# A nanobody against a RelE/ParE family toxin

The target is a bacterial RelE/ParE family toxin from a type II toxin-antitoxin system. Its binding site combines a partly hydrophobic helix with nearby loops and strands.

Target sequence: MVFIESSRFSDRRRRYLDDDAFRSLQNLILMHPEQGRLIRGGRGLRKIRFAPSGRGKSGAFRVIYYLAVGESIIYLLDLYSKSDKDDLTPDEIKALAALIKP

Starting nanobody (VHH): QVQLVESGGGLVQAGDSLRLSCAASGRTSSLTTYGWFRQAPGKERERVASIRRRGGSTDYADSVKGRFTISRDNAKRTLYLQMNTLKPEDTAVYYCAAVDYDNWLYWGQGTQVTVSS

All structures and rankings here come from computation, and no affinity has been measured. Numbering is sequential along each chain and follows no antibody scheme.

At the start, the target helix presents Asn27, Leu28, Leu30 and Met31 to the nanobody's framework and binding loops (CDRs). CDR2 meets target His32, just past the helix, while CDR3 reaches target Arg49 on a strand. Each nanobody mutant is compared with the baseline, the best design so far.

## CDR3 and CDR1 around the helix and strand

W104H, in CDR3, ranks better than the starting design. The tryptophan rests against target Ala51 and Ser53, whereas the smaller histidine finds no lasting partner. Losing contacts does not explain the gain, though a bulky indole may be awkward to fit here. His104 enters the baseline.

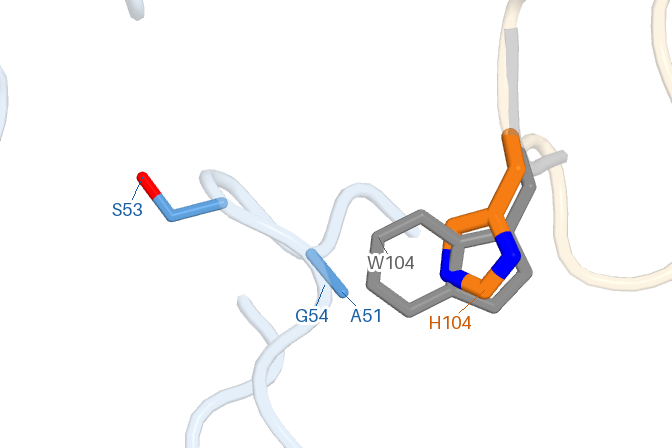
W104H near target Ala51, Ser53 and Gly54, with the old side chain gray, the new one orange and target residues blue. The close-ups each come from a single predicted structure, whose polar contacts are dashed; the text follows the consensus of the predictions, so the two can differ.

N103D, next door, is predicted to bind more weakly and is dropped. The asparagine touches target Leu28 and hydrogen-bonds to the backbone of target Arg49. Aspartate keeps both interactions, adding a salt bridge to that arginine and packing against it and target Ile48. One possible reason for the loss is that stripping water from a carboxylate beside hydrophobic residues costs more than the salt bridge repays.

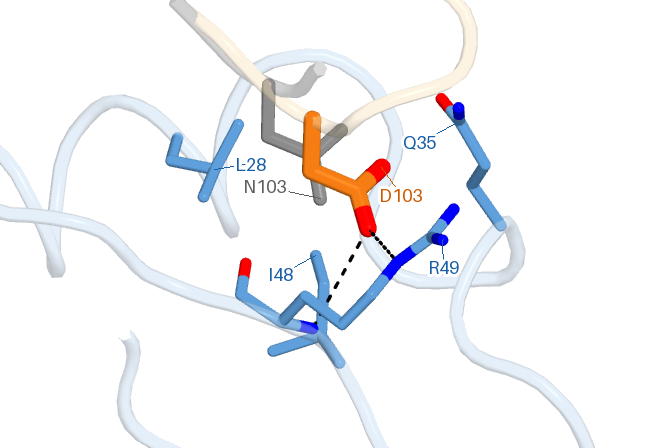
N103D among target Leu28, Gln35, Ile48 and Arg49.

With T33S+L105M, predicted binding is tighter. In CDR1, serine gives up threonine's packing against target Met31. In CDR3, leucine lies against target Asn27 and Met31, while methionine meets Asn27 and Leu28. Elsewhere, binder Ser50 gains contact with target Met31 and a hydrogen bond to target His32, and binder Ala97 loses its hold on Met31. A flexible methionine may follow the helix well, but neither substitution can be credited alone. Both are carried forward.

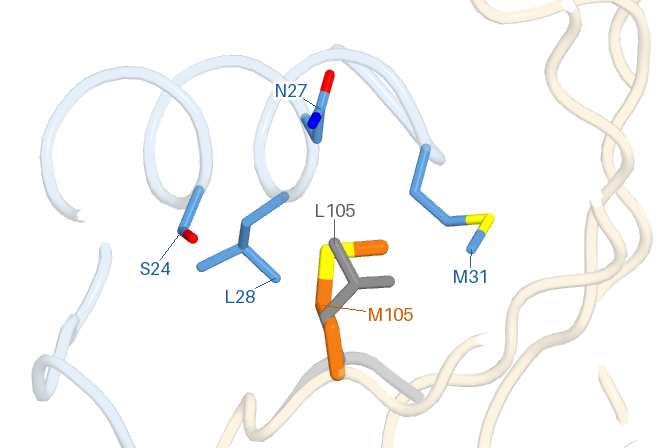
L105M beside target Ser24, Asn27, Leu28 and Met31.

M105Y ranks far worse, so methionine stays. Tyrosine keeps target Asn27 but trades Leu28 for Ser24 and Met31. New hydrogen bonds, from binder Ser33 to target His32 and from binder His104 to the backbone of target Arg55, do not rescue it. The large, rigid ring probably fits this helix face less well than a slender chain.

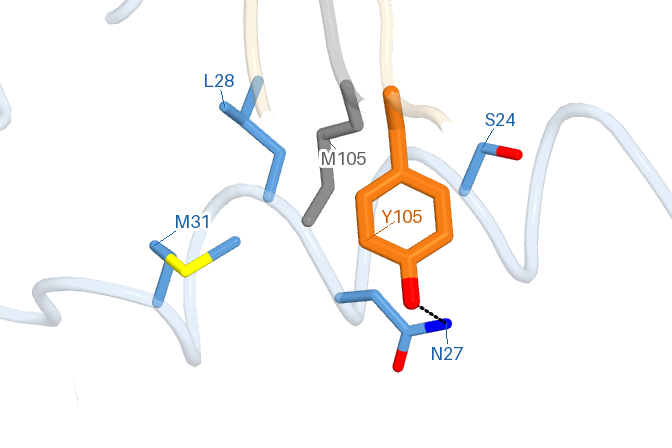
M105Y with target Ser24, Asn27, Leu28 and Met31.

The CDR1 pair S33G+G35S is less likely to bind, by the model, and is set aside. Binder position 33 only grazes target Met31 and His32 either way. The new Ser35 presses against Met31, which glycine hardly reached, while binder Ser50 loses its packing there and binder Val99 loses target Leu28. Added bulk at 35 may unsettle its neighbors, although a more flexible backbone at 33 could also be responsible.

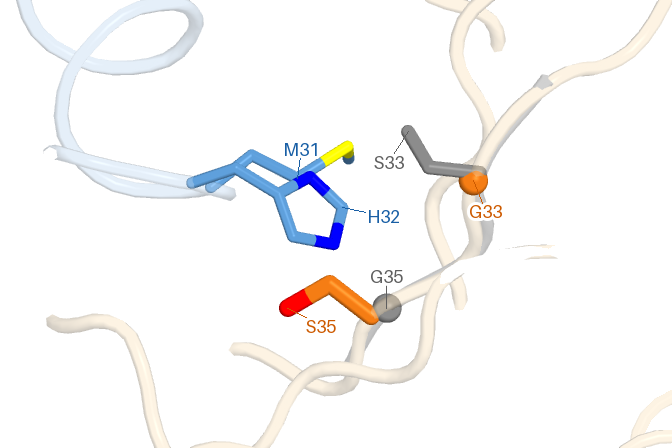
S33G+G35S next to target Met31 and His32.

V99M, in CDR3, leaves the ranking about the same, and valine is retained. Both side chains cover target Leu28 and Met31, a natural patch for hydrophobic groups. Binder Ser33 gains a hydrogen bond to target His32 as binder Tyr101 loses its backbone hydrogen bond to target Arg49, changes that may offset each other.

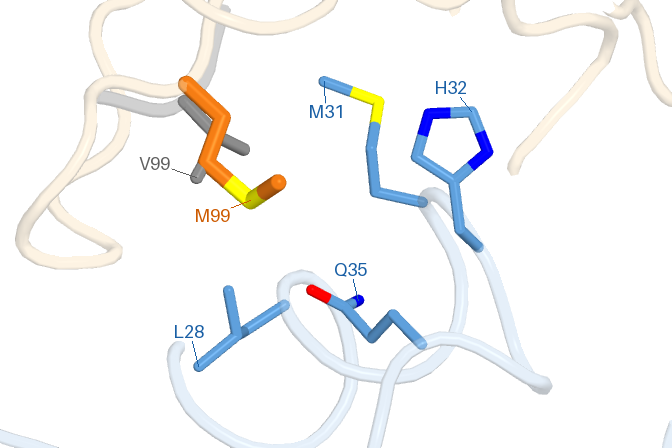
V99M among target Leu28, Met31, His32 and Gln35.

## CDR2 and the rim of the interface

R52V+A98L is predicted to bind about as well as the baseline, which stands. In CDR2, valine leans on target His32 as arginine did, although binder Ser50 loses its hydrogen bond to that histidine. CDR3 position 98 only brushes target Met31 with either side chain. Preserved packing may explain the tolerance.

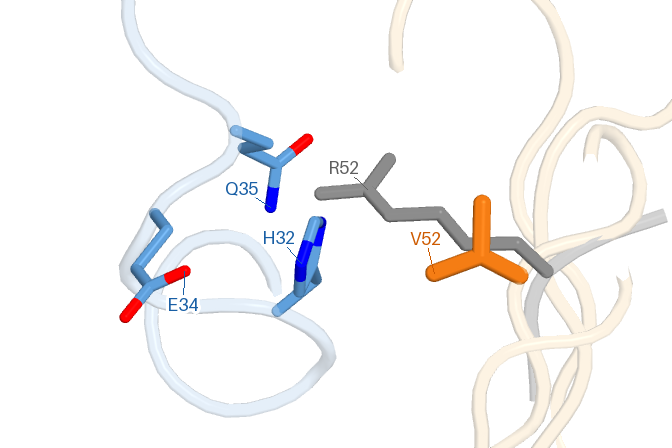
R52V near target His32, Glu34 and Gln35.

Y101D makes no real difference to the ranking and is not adopted. This CDR3 residue hydrogen-bonds to target Arg49 through its own backbone, both before and after. That is presumably why an aromatic ring and a small acid serve equally well.

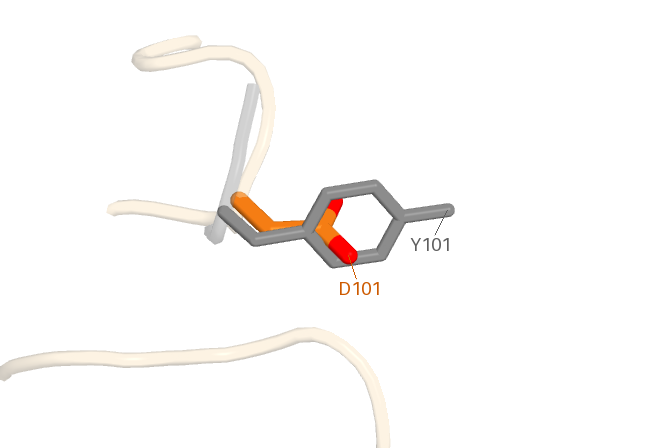
Y101D, with no target residue near enough to draw.

For S30I+S57G, predicted binding is essentially unchanged. Neither position, in CDR1 and CDR2 respectively, keeps up a contact with the target before or after substitution, so the interface probably has little to gain or lose. Both serines remain.

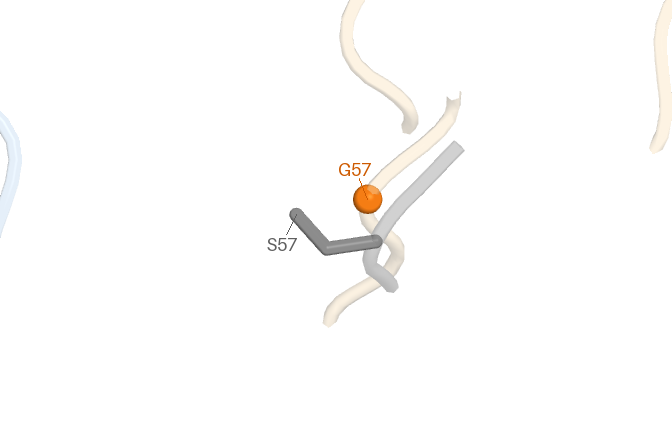
S57G, with no target residue within drawing range.

## The loops facing target Met31, Gln35 and Arg49

S33I+D102A is predicted to bind better and becomes the baseline. Where serine merely skimmed the target, isoleucine lies against its Met31, His32 and Gln35. Binder Arg47 and Met105 also close onto target Met31. In CDR3, alanine gives up aspartate's salt bridge to target Arg49. Fuller burial of the target methionine is a plausible source of the gain, though this pair alone cannot establish it.

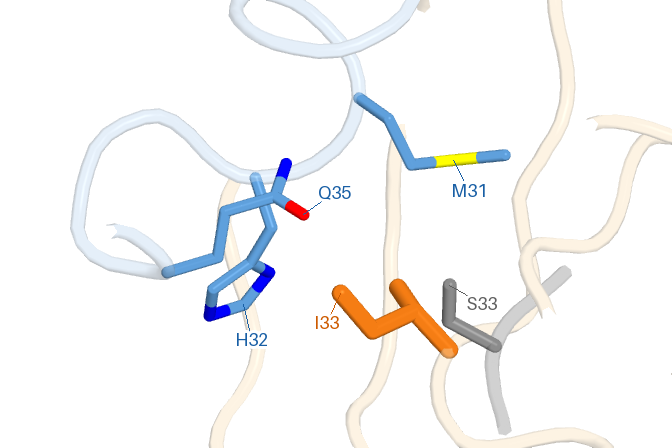
S33I beside target Met31, His32 and Gln35.

I33S ranks worse. Serine loses target Gln35 and scarcely reaches Met31 and His32, while binder Arg47 and Met105 let go of Met31. Because binder Ala102 is still present, this reversal isolates the contribution of isoleucine, which seems to fill space and support the surrounding packing. Ile33 stays.

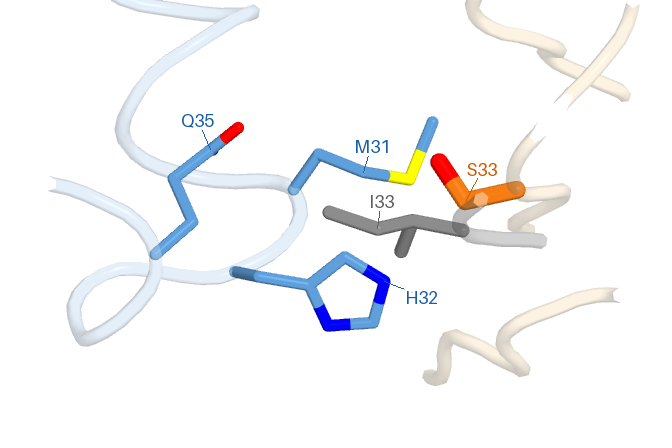
I33S with target Met31, His32 and Gln35.

V99M+A102D is predicted to bind more weakly and is discarded. Methionine keeps valine's contact with target Leu28 but turns from Met31 toward Gln35. Aspartate comes only marginally within reach of target Arg49 and Lys57, forming no salt bridge. Since V99M was tolerated alongside binder Ser33, the longer chain may now compete for room with Ile33, though it is not tested alone in this baseline.

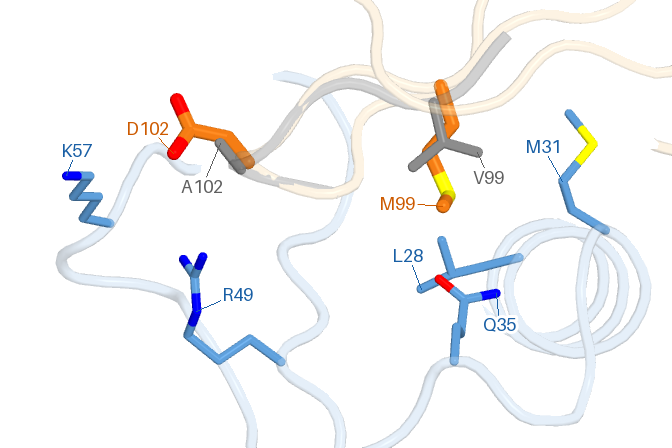
V99M+A102D with target Leu28, Met31, Gln35, Arg49 and Lys57.

By the model, I33S+H104D is less likely to bind, and the baseline holds. Serine again loses the packing around target Met31. Binder His104, which in this baseline touches target Gly54 and hydrogen-bonds to its backbone, gives way to an aspartate that just brushes target Ala51. I33S already ranks worse alone, so the effect of H104D is unresolved.

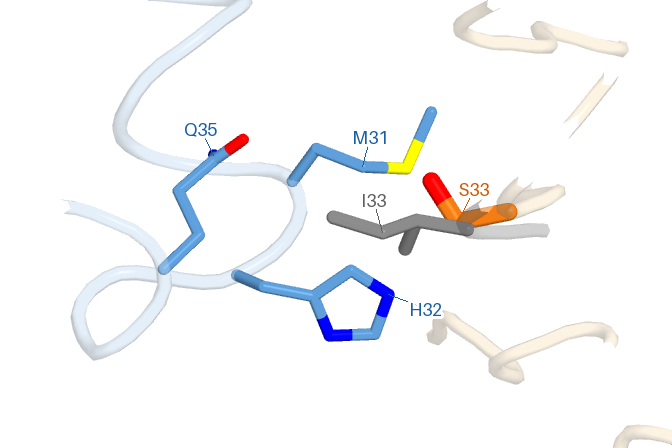
I33S near target Met31, His32 and Gln35.

R52Y+A102D ranks about level with the baseline and is not kept. Arginine at binder position 52 now spans target His32 and Gln35, whereas tyrosine holds only the histidine. Aspartate at 102, like alanine, has little contact with target Arg49, and it only grazes target Lys57. The ring appears to be an adequate partner for the histidine in this setting.

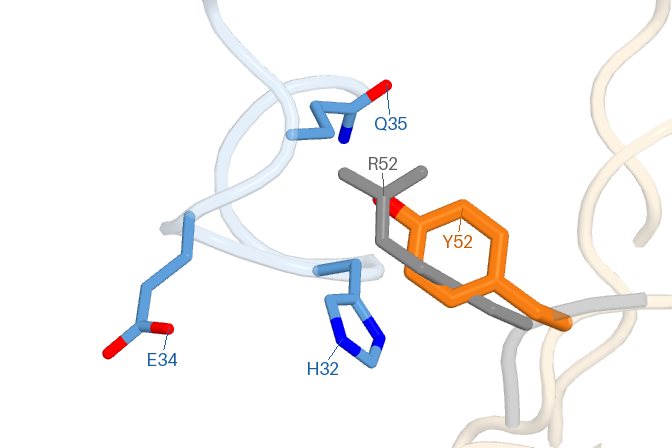
R52Y beside target His32, Glu34 and Gln35.

A102D alone leaves predicted binding much as it was, so alanine remains. Aspartate turns alanine's faint contact with target Arg49 into a salt bridge and also meets target Lys57. Salt bridges often yield little net benefit, because both charges are already well served by water, and that may be the case here.

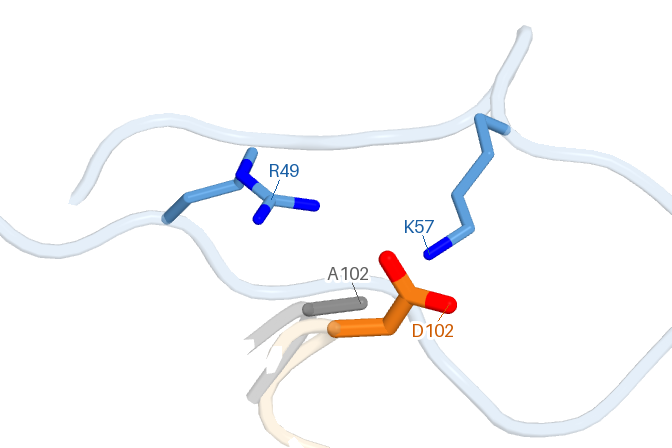
A102D with target Arg49 and Lys57.

R52Y+V99M is predicted to bind far more weakly and is rejected. Tyrosine keeps target His32 but loses Gln35, and methionine keeps target Leu28 but loses Met31. Binder Ile33 also parts from target Gln35. Each substitution has been tolerated in another setting, so these overlapping losses may together be more than the patch can absorb.

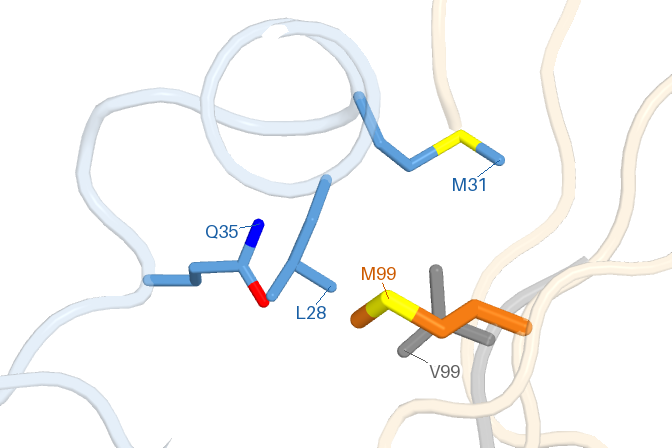
V99M near target Leu28, Met31 and Gln35.

The CDR2 pair I51Q+R52Y ranks roughly the same, leaving the baseline in place. Binder position 51 has only glancing contact with target His32 as either residue, and tyrosine again keeps that histidine without target Gln35. In the framework, Phe37 loses target Asn27 and Arg47 loses its hydrogen bond to the backbone of target Leu30. The contacts do not explain why these losses are tolerated.

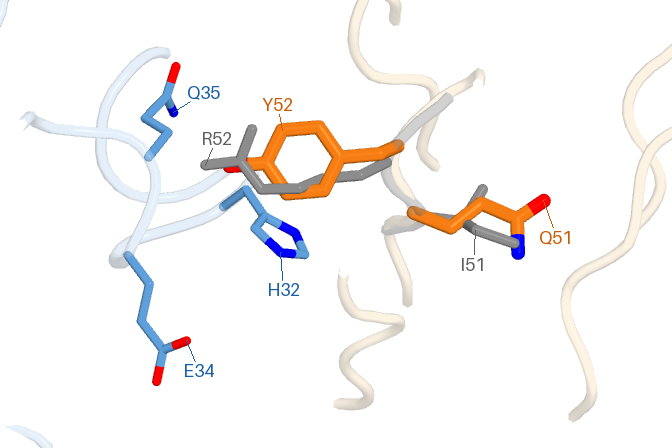
I51Q+R52Y with target His32, Glu34 and Gln35.

## Side chains over the target helix

G35I+N103R ranks far worse and is not carried forward. In the baseline, binder Gly35 sits at the edge of target Met31, while binder Asn103 touches target Leu28 and hydrogen-bonds to the backbone of target Arg49. The mutant cannot be placed reliably on the target, so its contacts are unknown. Isoleucine might crowd the methionine, and the new arginine might be too large or be repelled by the target's own, but the two effects cannot be separated.

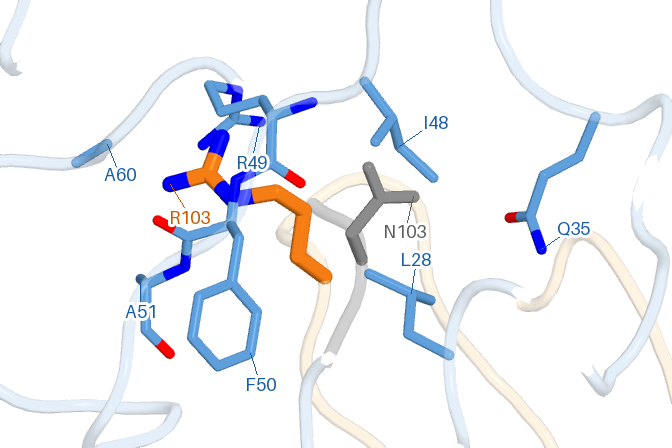
N103R, overlaid on the baseline's pose, near target Leu28, Gln35, Ile48 and Arg49.

With V99M+M105L, predicted binding is far worse, and the baseline is kept. Methionine at 99 adds target Asn27 to valine's contacts with Leu28 and Met31, while leucine at 105 keeps target Asn27 and Met31 but loses Leu28. The whole nanobody shifts: its Glu44, Arg45 and Arg47 pick up target Val2, Met1 and Pro33, respectively. Meanwhile, binder Ile33 loses target Gln35, binder Phe37 loses target Asn27, and the hydrogen bond from binder Arg47 to target Leu30 breaks. Both substitutions remain hydrophobic, which suggests that shape matters in seating the nanobody.

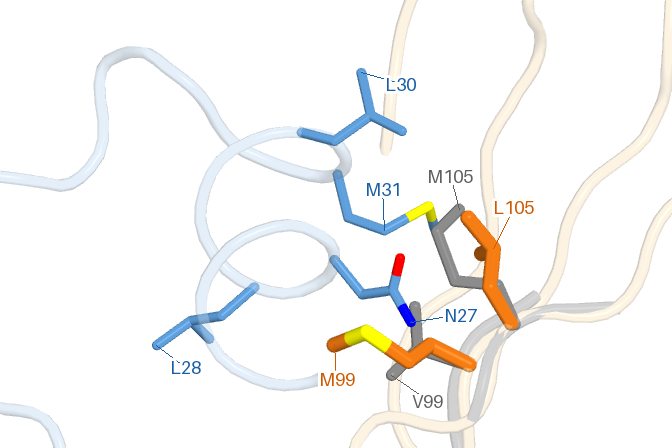
V99M+M105L near target Asn27, Leu28, Leu30 and Met31, with the baseline nanobody overlaid on the new pose.

## The interface as a whole

The best design is the baseline established by S33I+D102A, which differs from the start by T33I+D102A+W104H+L105M. It ranks far better than the starting nanobody, and its interface is predicted with moderate confidence.

Final nanobody: QVQLVESGGGLVQAGDSLRLSCAASGRTSSLTIYGWFRQAPGKERERVASIRRRGGSTDYADSVKGRFTISRDNAKRTLYLQMNTLKPEDTAVYYCAAVDYANHMYWGQGTQVTVSS

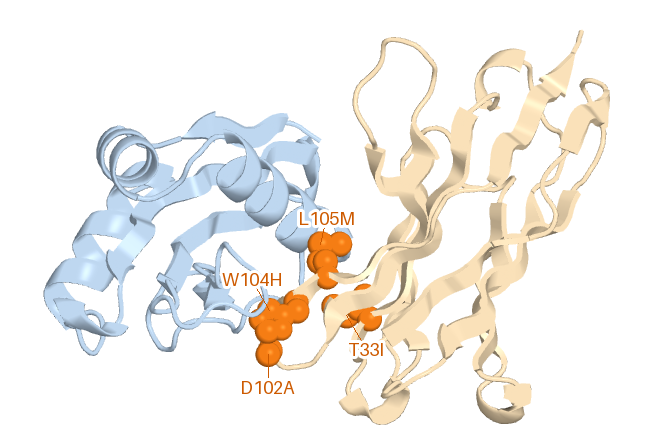
The final complex, with the target pale blue, the nanobody pale orange and side chains that differ from the start as orange spheres.

The predictions favor a binder that encloses target Met31 and covers neighboring Asn27, Leu28, His32 and Gln35. The clearest preference is for hydrophobic isoleucine over serine at binder position 33. It works alongside a compact Val99 and a flexible Met105, with the framework aromatics Phe37 and Trp107 against the helix. Binder Arg47, Ser50 and Asn103 anchor this patch through hydrogen bonds to the target backbone. Neutral asparagine is favored over aspartate at 103, and histidine over tryptophan at 104.

There appears to be more freedom at binder positions 30, 51, 57, 98 and 101. Position 52 can accept other side chains that reach target His32, depending on its neighbors, and a salt bridge from position 102 brings no clear predicted benefit.

The predictions argue against tyrosine at binder position 105 and a charge at 103. On the less direct evidence of paired substitutions, they also favor keeping glycine at 35 and avoiding methionine at 99 once Ile33 is present. Overall, they reward side chains that fit together over the target helix more consistently than added bulk or extra charge pairs.